Designing a minibinder against a bacterial BON domain protein

The target is a BON domain-containing protein from a Bacteroidales bacterium.

Target sequence: MKTLKLFSMFVFVLFLGTSITSCKKVSDADLQAEIQEVLATNPDAENVNVTVSDKVVTLTGTVNDDAAKAAIDSIVASIKHVKSVVNELEVVPPAPDYSELDQIIEASLPEILVEYPKLTASVKDGVVTLSGEAKQAEIDSVMKKIQDLNPVDIINETTVK

The site lies mainly along one helix of the target, where acidic side chains flank a nonpolar patch, and extends to the end of a neighbouring helix. The design set against it is a helical, arginine-rich minibinder of 89 residues.

Starting binder sequence: DRRRRRYRRIFRRFIRLLRRALGGRFDERRVRRILREIDYVIKRVERYDRRYRRKARVVRRYLRIIQQRGGSRLQIRVLIRFLRSLARA

The predicted pose of the binder on its target:
Amino acid sequence: MKTLKLFSMFVFVLFLGTSITSCKKVSDADLQAEIQEVLATNPDAENVNVTVSDKVVTLTGTVNDDAAKAAIDSIVASIKHVKSVVNELEVVPPAPDYSELDQIIEASLPEILVEYPKLTASVKDGVVTLSGEAKQAEIDSVMKKIQDLNPVDIINETTVK
Amino acid sequence: DRRRRRYRRIFRRFIRLLRRALGGRFDERRVRRILREIDYVIKRVERYDRRYRRKARVVRRYLRIIQQRGGSRLQIRVLIRFLRSLARA
């Protein structure tokens, strides 16, 4: 029972001491906010999540390649007060961006097909699918106009009538 | 915003020039000159104004597809649609 009373007094004194110490010290939350601010300027860190516990930084989320994974680790490890970094980042290469090409093809297809009401077409990721029925010469003409848009590929699902 | 209004006027001017080229005898040399002017302006808009960057990249890519011949009537109609999108941005 005496050890419990001494322990209680010791804990109380430590609590008072920690109050003084914590007035000017960097907390885990402060460190997390600093790391988030540093990473906010790095485009490779867009999908990186940061948690901090006992000054150990855990990185989760995704990056585009191994070089980005290593660079972000090094940046965070160099920040003052960081004890260590647990790097749980997953490398997920970005999908190719076909949005500009798809917009161009989507805008062009109605104009290309206006004279061919039984032909239809769609585009996804630069790949044009041409469907429906027409005379061979009409299909050839439409295919040439689509090829002039520099698609990734053209899938011909047409039937010659 | 003064810069947005200036860009809107410039893009509307290009639309009018292209529409006149479609409405009369199709002059490939005149159209090529208009396309070169558009390319010049769109490069600067893309570089200096983030609000327009994505739409400007689409126009620049399309201009490269139209190539050096000055474009067909079909291609000019499509270009006008993209310029209208820029004018509304």
């Amino acid at each position: 029972m005496k050890t419990l009373k001494l322990f209680s007094m010791f804990v109380f004194v430590l609590f008072l001491g920690t109050s003084i110490t914590s007035c000017k010290k960097v907390s885990d939350a402060d460190l997390q906010a600093e790391i988030q601010e540093v990473l906010a300027t790095n485009p490779d860190a867009e999908n990186v999540n940061v948690t901090v516990s006992d000054k150990v930084v855990t990185l989760t989320g995704t990056v585009n390649d191994d070089a980005a994974k290593a660079a972000i680790d090094s940046i965070v490890a160099s920040i003052k007060h960081v004890k260590s970094v647990v790097n749980e980042l997953e490398v997920v290469p970005p999908a190719p961006d076909y949005s500009e090409l798809d917009q161009i093809i989507e805008a062009s297809l109605p104009e290309i097909l206006v004279e061919y009401p039984k032909l239809t077409a769609s585009v996804k990721d630069g790949v044009v699918t041409l469907s429906g029925e027409a005379k061979q010469a009409e299909i050839d003409s439409v295919m040439k106009k689509i090829q002039d848009l520099n698609p990734v590929d053209i899938i011909n699902e047409t039937t010659v009538k | 915003d003064r810069r947005r209004r200036r860009y809107r006027r410039i893009f509307r001017r290009f639309i009018r020039l292209l529409r006149r080229a479609l409405g009369g005898r199709f002059d490939e040399r005149r159209v090529r000159r208009i396309l070169r002017e558009i390319d010049y302006v769109i490069k600067r808009v893309e570089r200096y104004d983030r609000r327009y960057r994505r739409k400007a990249r689409v126009v620049r890519r399309y201009l490269r597809i139209i190539q050096q011949r000055g474009g067909s009537r079909l291609q000019i109609r499509v270009l006008i649609r993209f310029l209208r999108s820029l004018a509304r941005a």

All structures and effects described here are computational predictions, judged at the interface rather than measured.

The binder initially uses its third and fourth helices. From the third, R57 and V58 meet the target's E100, while R61, Y62 and I65 gather around the target's I104. From the fourth, V78, R81 and F82 lie against the target's A107, and L74 and R77 reach the target's E111. Each candidate is compared with its parent, the best design so far, and every swap is made in the binder.

The first candidate, L74->I + V78->S, is predicted to impair binding severely. In the parent, L74 rests against the target's E111 and I112, and V78 covers A107; the candidate has no reliable placement on the target. Serine puts a small polar group where there was a nonpolar contact, and isoleucine changes the branching at position 74. Since the swaps come together, this result cannot assign the loss to either.

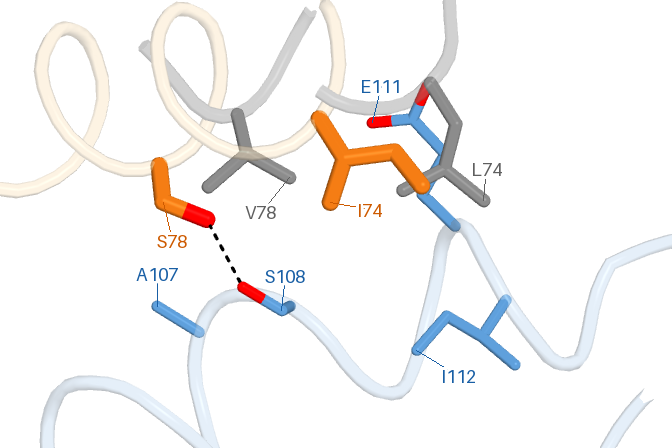
The binder swaps L74->I + V78->S beside the target's A107, S108, E111 and I112, with old side chains gray, new ones orange and target residues blue. Only one of the repeated predictions is pictured each time, with dashes for its possible hydrogen bonds; the text counts only contacts that most of the models share.

With R77->N, the modelled interaction gets much weaker. R77, on the fourth helix, forms a salt bridge with the target's E111, and without it the model cannot settle on a complex. Asparagine is short and neutral, so it probably lacks both the reach and the charge to pair with this glutamate.

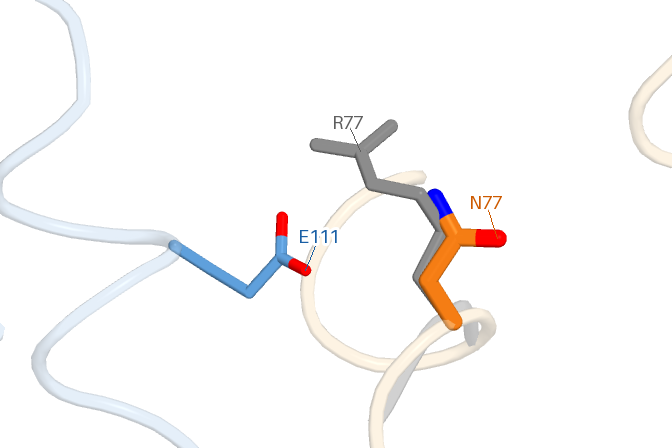
The binder swap R77->N and the target's E111.

V58->N is far inferior by the score. The parent's valine sits on the third helix against the target's E100, whereas the asparagine variant docks with little confidence. Even a glutamate has a nonpolar stem, which valine can cover. An amide of similar size is likely a poorer partner for that surface, and asparagine is also an unfavourable residue within a helix.

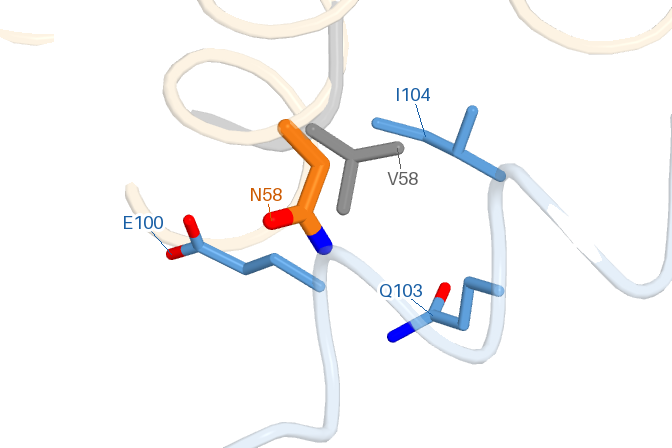
The binder swap V58->N near the target's E100, Q103 and I104.

R69->N is predicted to improve binding. In the loop between the third and fourth helices, R69 has no lasting contact with the target. N69 lies against the target's D148 and makes a hydrogen bond to its backbone. A short amide seems well suited to this close approach, where a long, flexible arginine finds no fixed partner. The candidate becomes the parent.

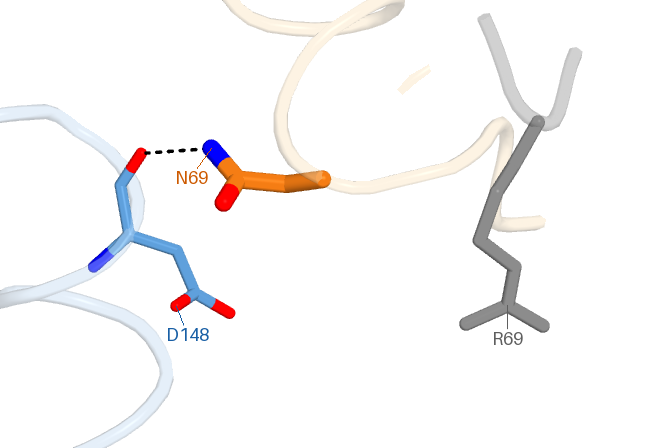
The binder swap R69->N beside the target's D148.

The pair R25->D + R61->H makes the modelled interaction much weaker. R25 is a loop residue with no regular target contact, but R61 now forms a salt bridge with the target's E100 while lying across L101 and I104. No dependable complex emerges for the candidate. The swap at the interface is the natural suspect, although the pair cannot establish that.

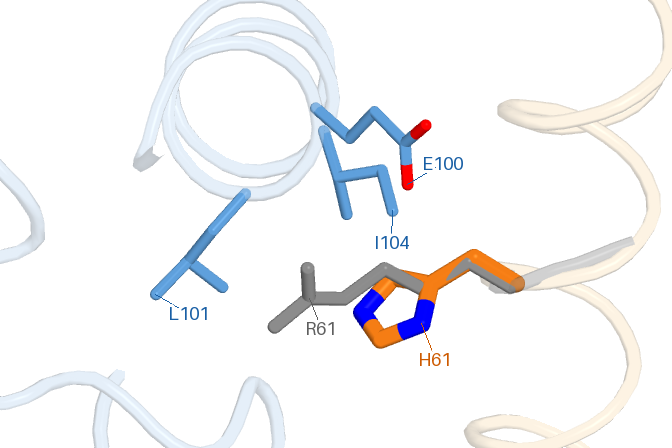
The R61->H swap of this pair, with the target's E100, L101 and I104.

R61->H alone is also predicted to impair binding greatly. The docking is again uncertain, so this swap is sufficient for a large loss without R25->D. Arginine offers a long hydrocarbon stem to the target's L101 and I104 and a positive tip to E100. Histidine, shorter and mostly uncharged, probably cannot do both jobs.

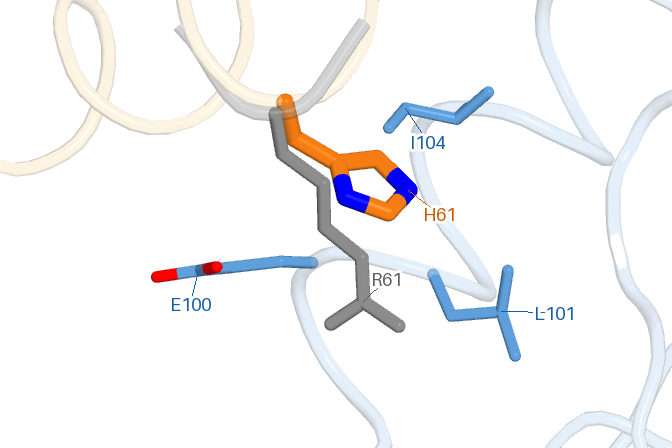
The single binder swap R61->H beside the target's E100, L101 and I104.

I65->M + L74->I leaves the score essentially unchanged. M65 keeps the contacts that isoleucine makes with the target's I104 and L149, while position 74 moves from the target's E111 and I112 to K145. Elsewhere, the binder's V58 gains contact with the target's Q103, and its Q68 loses a hydrogen bond to the target's N150. These gains and losses may offset one another. The parent is retained.

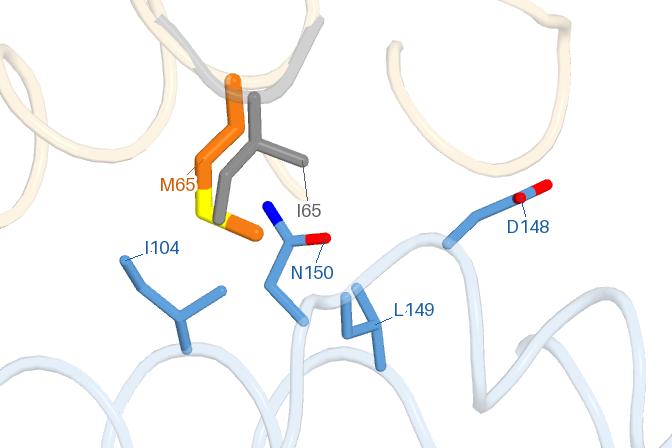
The I65->M swap of this pair, among the target's I104, D148, L149 and N150.

R12->L makes no appreciable difference to predicted binding. The position is on the first helix, and neither arginine nor leucine engages the target there. Removing a charge away from the interface appears to matter little, and the swap is not kept.

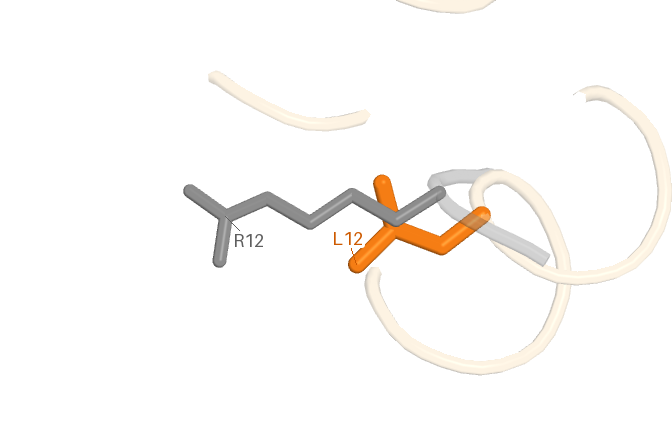
The binder swap R12->L, with no target residue near enough to be drawn.

With Y62->L, the modelled interaction gets stronger. Both side chains contact the target's I104 from the third helix, so the recognizable changes lie nearby. The binder's V58 now reaches I104 too, and N69 adds a hydrogen bond to the target's N150, although R61 loses contact with the target's L101. The smaller leucine may let the helix settle more snugly around I104. This candidate is the new parent.

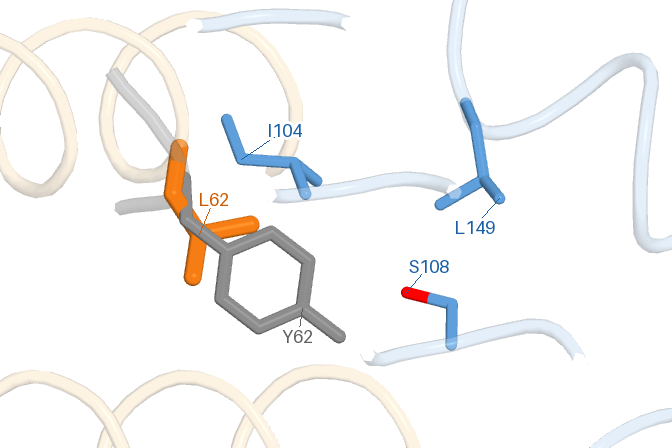
The binder swap Y62->L near the target's I104, S108 and L149.

F82->W is predicted to impair binding sharply. The parent's phenylalanine, on the fourth helix, lies over the target's Q103, I104 and A107; with tryptophan, the binder's position becomes uncertain. Both residues are aromatic, but the larger indole may not fit a space that phenylalanine already fills. More nonpolar surface is useful only where there is room for it.

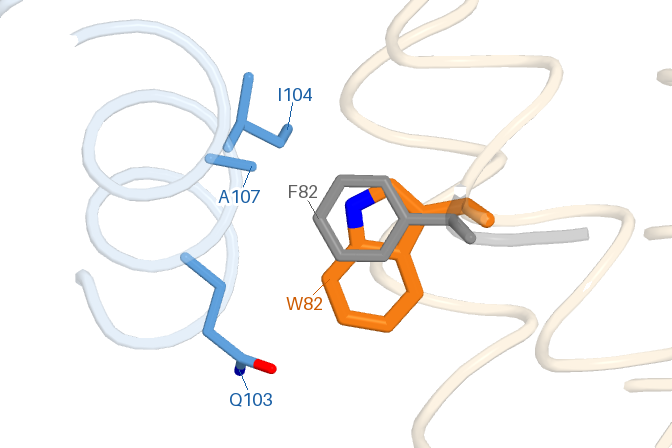
The binder swap F82->W against the target's Q103, I104 and A107.

V58->N, applied to the current parent, is again far inferior by the score. Valine by now touches the target's I104 as well as E100, and the variant once more lacks a convincing docked structure. The same result in two backgrounds supports the inference that this position needs a nonpolar side chain.

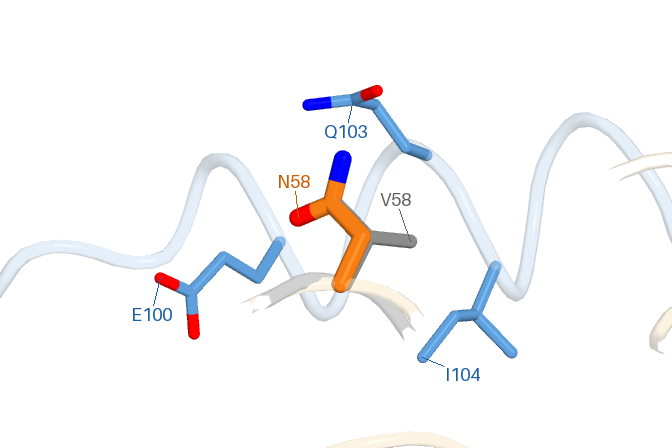
The binder swap V58->N in the current parent, near the target's E100, Q103 and I104.

R61->N makes the modelled interaction much weaker. Arginine bridges to the target's E100 and lies against I104, whereas asparagine only grazes them. The binder's R57 picks up a salt bridge with E100, but that does not rescue the candidate. Together with the histidine result, this suggests that the long side chain at position 61 matters, and that a charge supplied from nearby is no substitute.

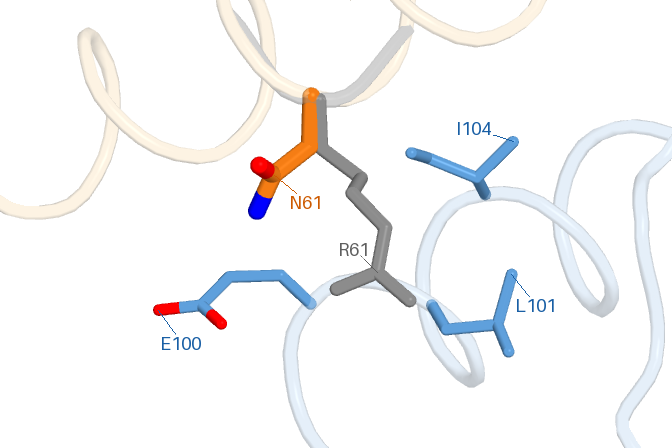
The binder swap R61->N beside the target's E100, L101 and I104.

Q75->N + R81->K is superior by the score. Both positions are on the fourth helix. Q75 only brushes the target's D148, and N75 has no persistent contact. K81 preserves the salt bridge that arginine makes with the target's E111 but gives up a hydrogen bond to the backbone of A107. These contacts do not explain the gain, and neither swap can be credited separately. Both pass into the new parent.

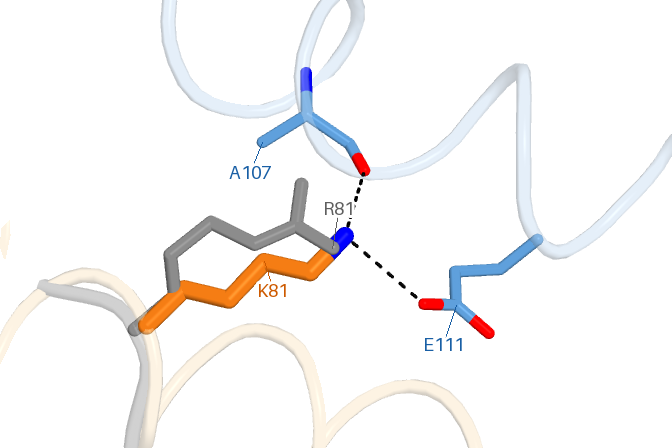
The R81->K swap of this pair, with the target's A107 and E111.

I65->M, now on its own, is predicted to impair binding. From the third helix, I65 touches the target's I104, L149 and N150; methionine keeps I104 and L149 but not N150. The binder's Q68 and N69 also lose their hydrogen bonds to N150, and N69 no longer rests against D148. New contacts from the binder's R61 to the target's E100 and L101 do not compensate. The longer methionine may displace the loop, which could cost more here than in the earlier pair, when N69 had no bond to N150 to lose.

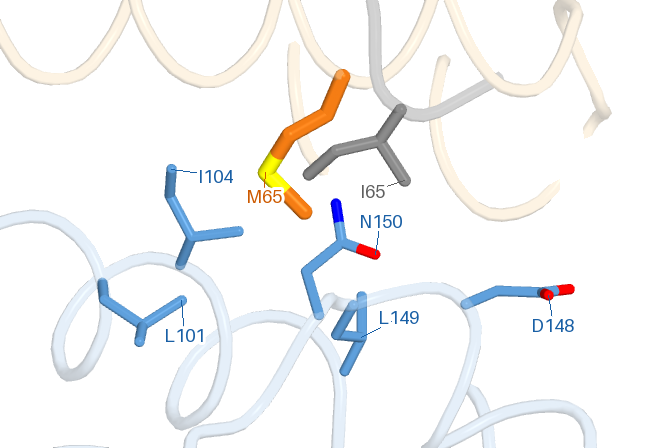
The binder swap I65->M among the target's L101, I104, D148, L149 and N150.

With I65->T, the modelled interaction gets far weaker. Threonine retains contact with the target's L149 but loses I104 and N150, while the binder's R61 again gains E100 and L101. Threonine is branched like isoleucine, yet smaller and partly polar, so it probably cannot span the nonpolar surface between the two target helices. Methionine can, which may be why it costs less.

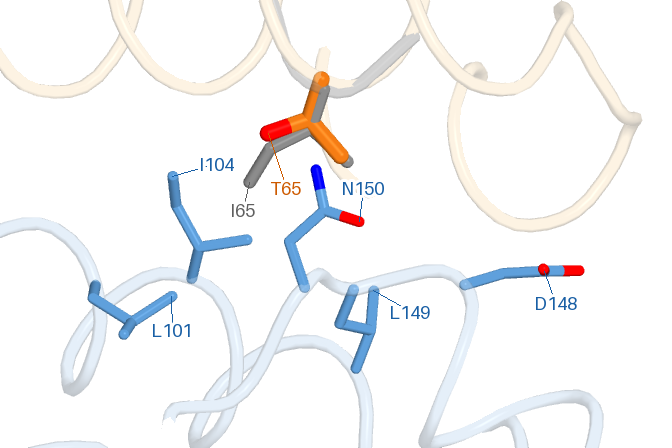
The binder swap I65->T among the target's L101, I104, D148, L149 and N150.

L74->I alone is about level with the parent by the score. Isoleucine keeps leucine's contacts with the target's E111 and I112, and the binder's I65 loses its contact with the target's N150. Either isomer seems acceptable, and the parent stays. This points to V78->S as the likelier source of the loss in the first candidate, though the parent has since changed and that swap has not been tested alone.

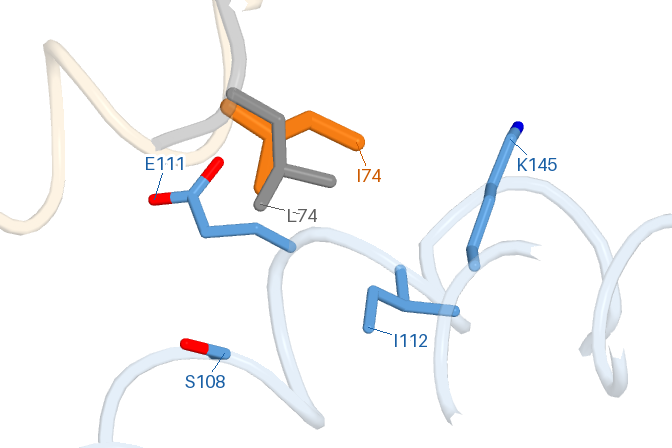
The binder swap L74->I near the target's S108, E111, I112 and K145.

R57->I + F82->N is predicted to impair binding heavily. In the parent, R57 leans on the target's E100 and F82 covers Q103, I104 and A107, but the candidate cannot be placed with confidence. Exchanging the ring for a small amide plausibly leaves the nonpolar patch uncovered. Removing a positive charge beside E100 could also contribute, and the two effects are not separated.

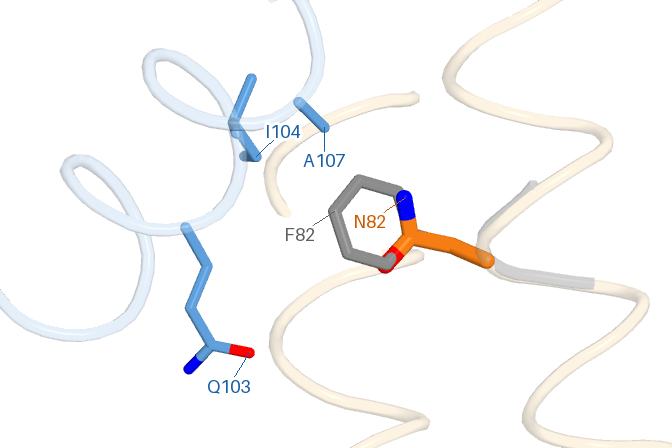
The F82->N swap of this pair, with the target's Q103, I104 and A107.

The best design overall carries Y62->L + R69->N + Q75->N + R81->K. It is far superior to the starting binder by the score, and its interface is predicted with confidence.

Final binder sequence: DRRRRRYRRIFRRFIRLLRRALGGRFDERRVRRILREIDYVIKRVERYDRRYRRKARVVRRLLRIIQQNGGSRLNIRVLIKFLRSLARA

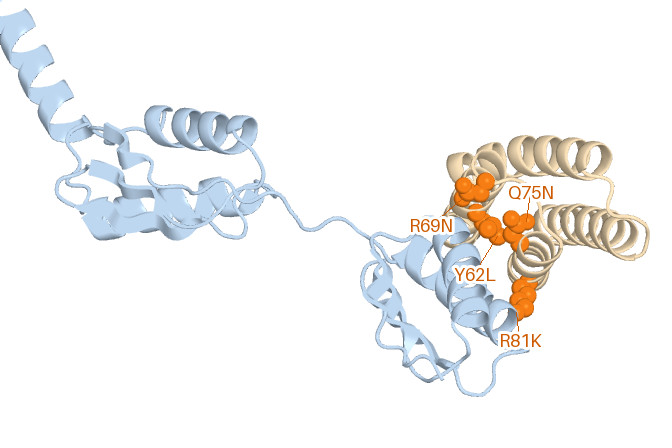
The whole final complex, with the target pale blue, the binder pale orange and side chains that differ from the start shown as orange spheres.

The predictions favor a binder that surrounds the target's I104 and A107 with closely fitted nonpolar groups: valine at binder positions 58 and 78, leucine at 62, isoleucine at 65 and phenylalanine at 82. Position 61 does best with arginine, whose stem lies on I104 near E100, although that salt bridge is not a steady feature of the final model. Leucine or isoleucine serves at position 74, against the target's E111 and I112.

Around this core, the predictions favor positive side chains facing the target's E111, with arginine at binder position 77 and lysine at 81, the latter adopted only together with N75. At the other edge, the binder's amides Q68 and N69 provide hydrogen bonds to the target's N150, and N69 also binds the backbone of D148. The changes to avoid are polar residues at 58 or 65, short replacements for the arginines at 61 or 77, and extra length or bulk at 65 or 82. Small polar residues at 78 and 82 are also suspect, though each was tested only in a pair.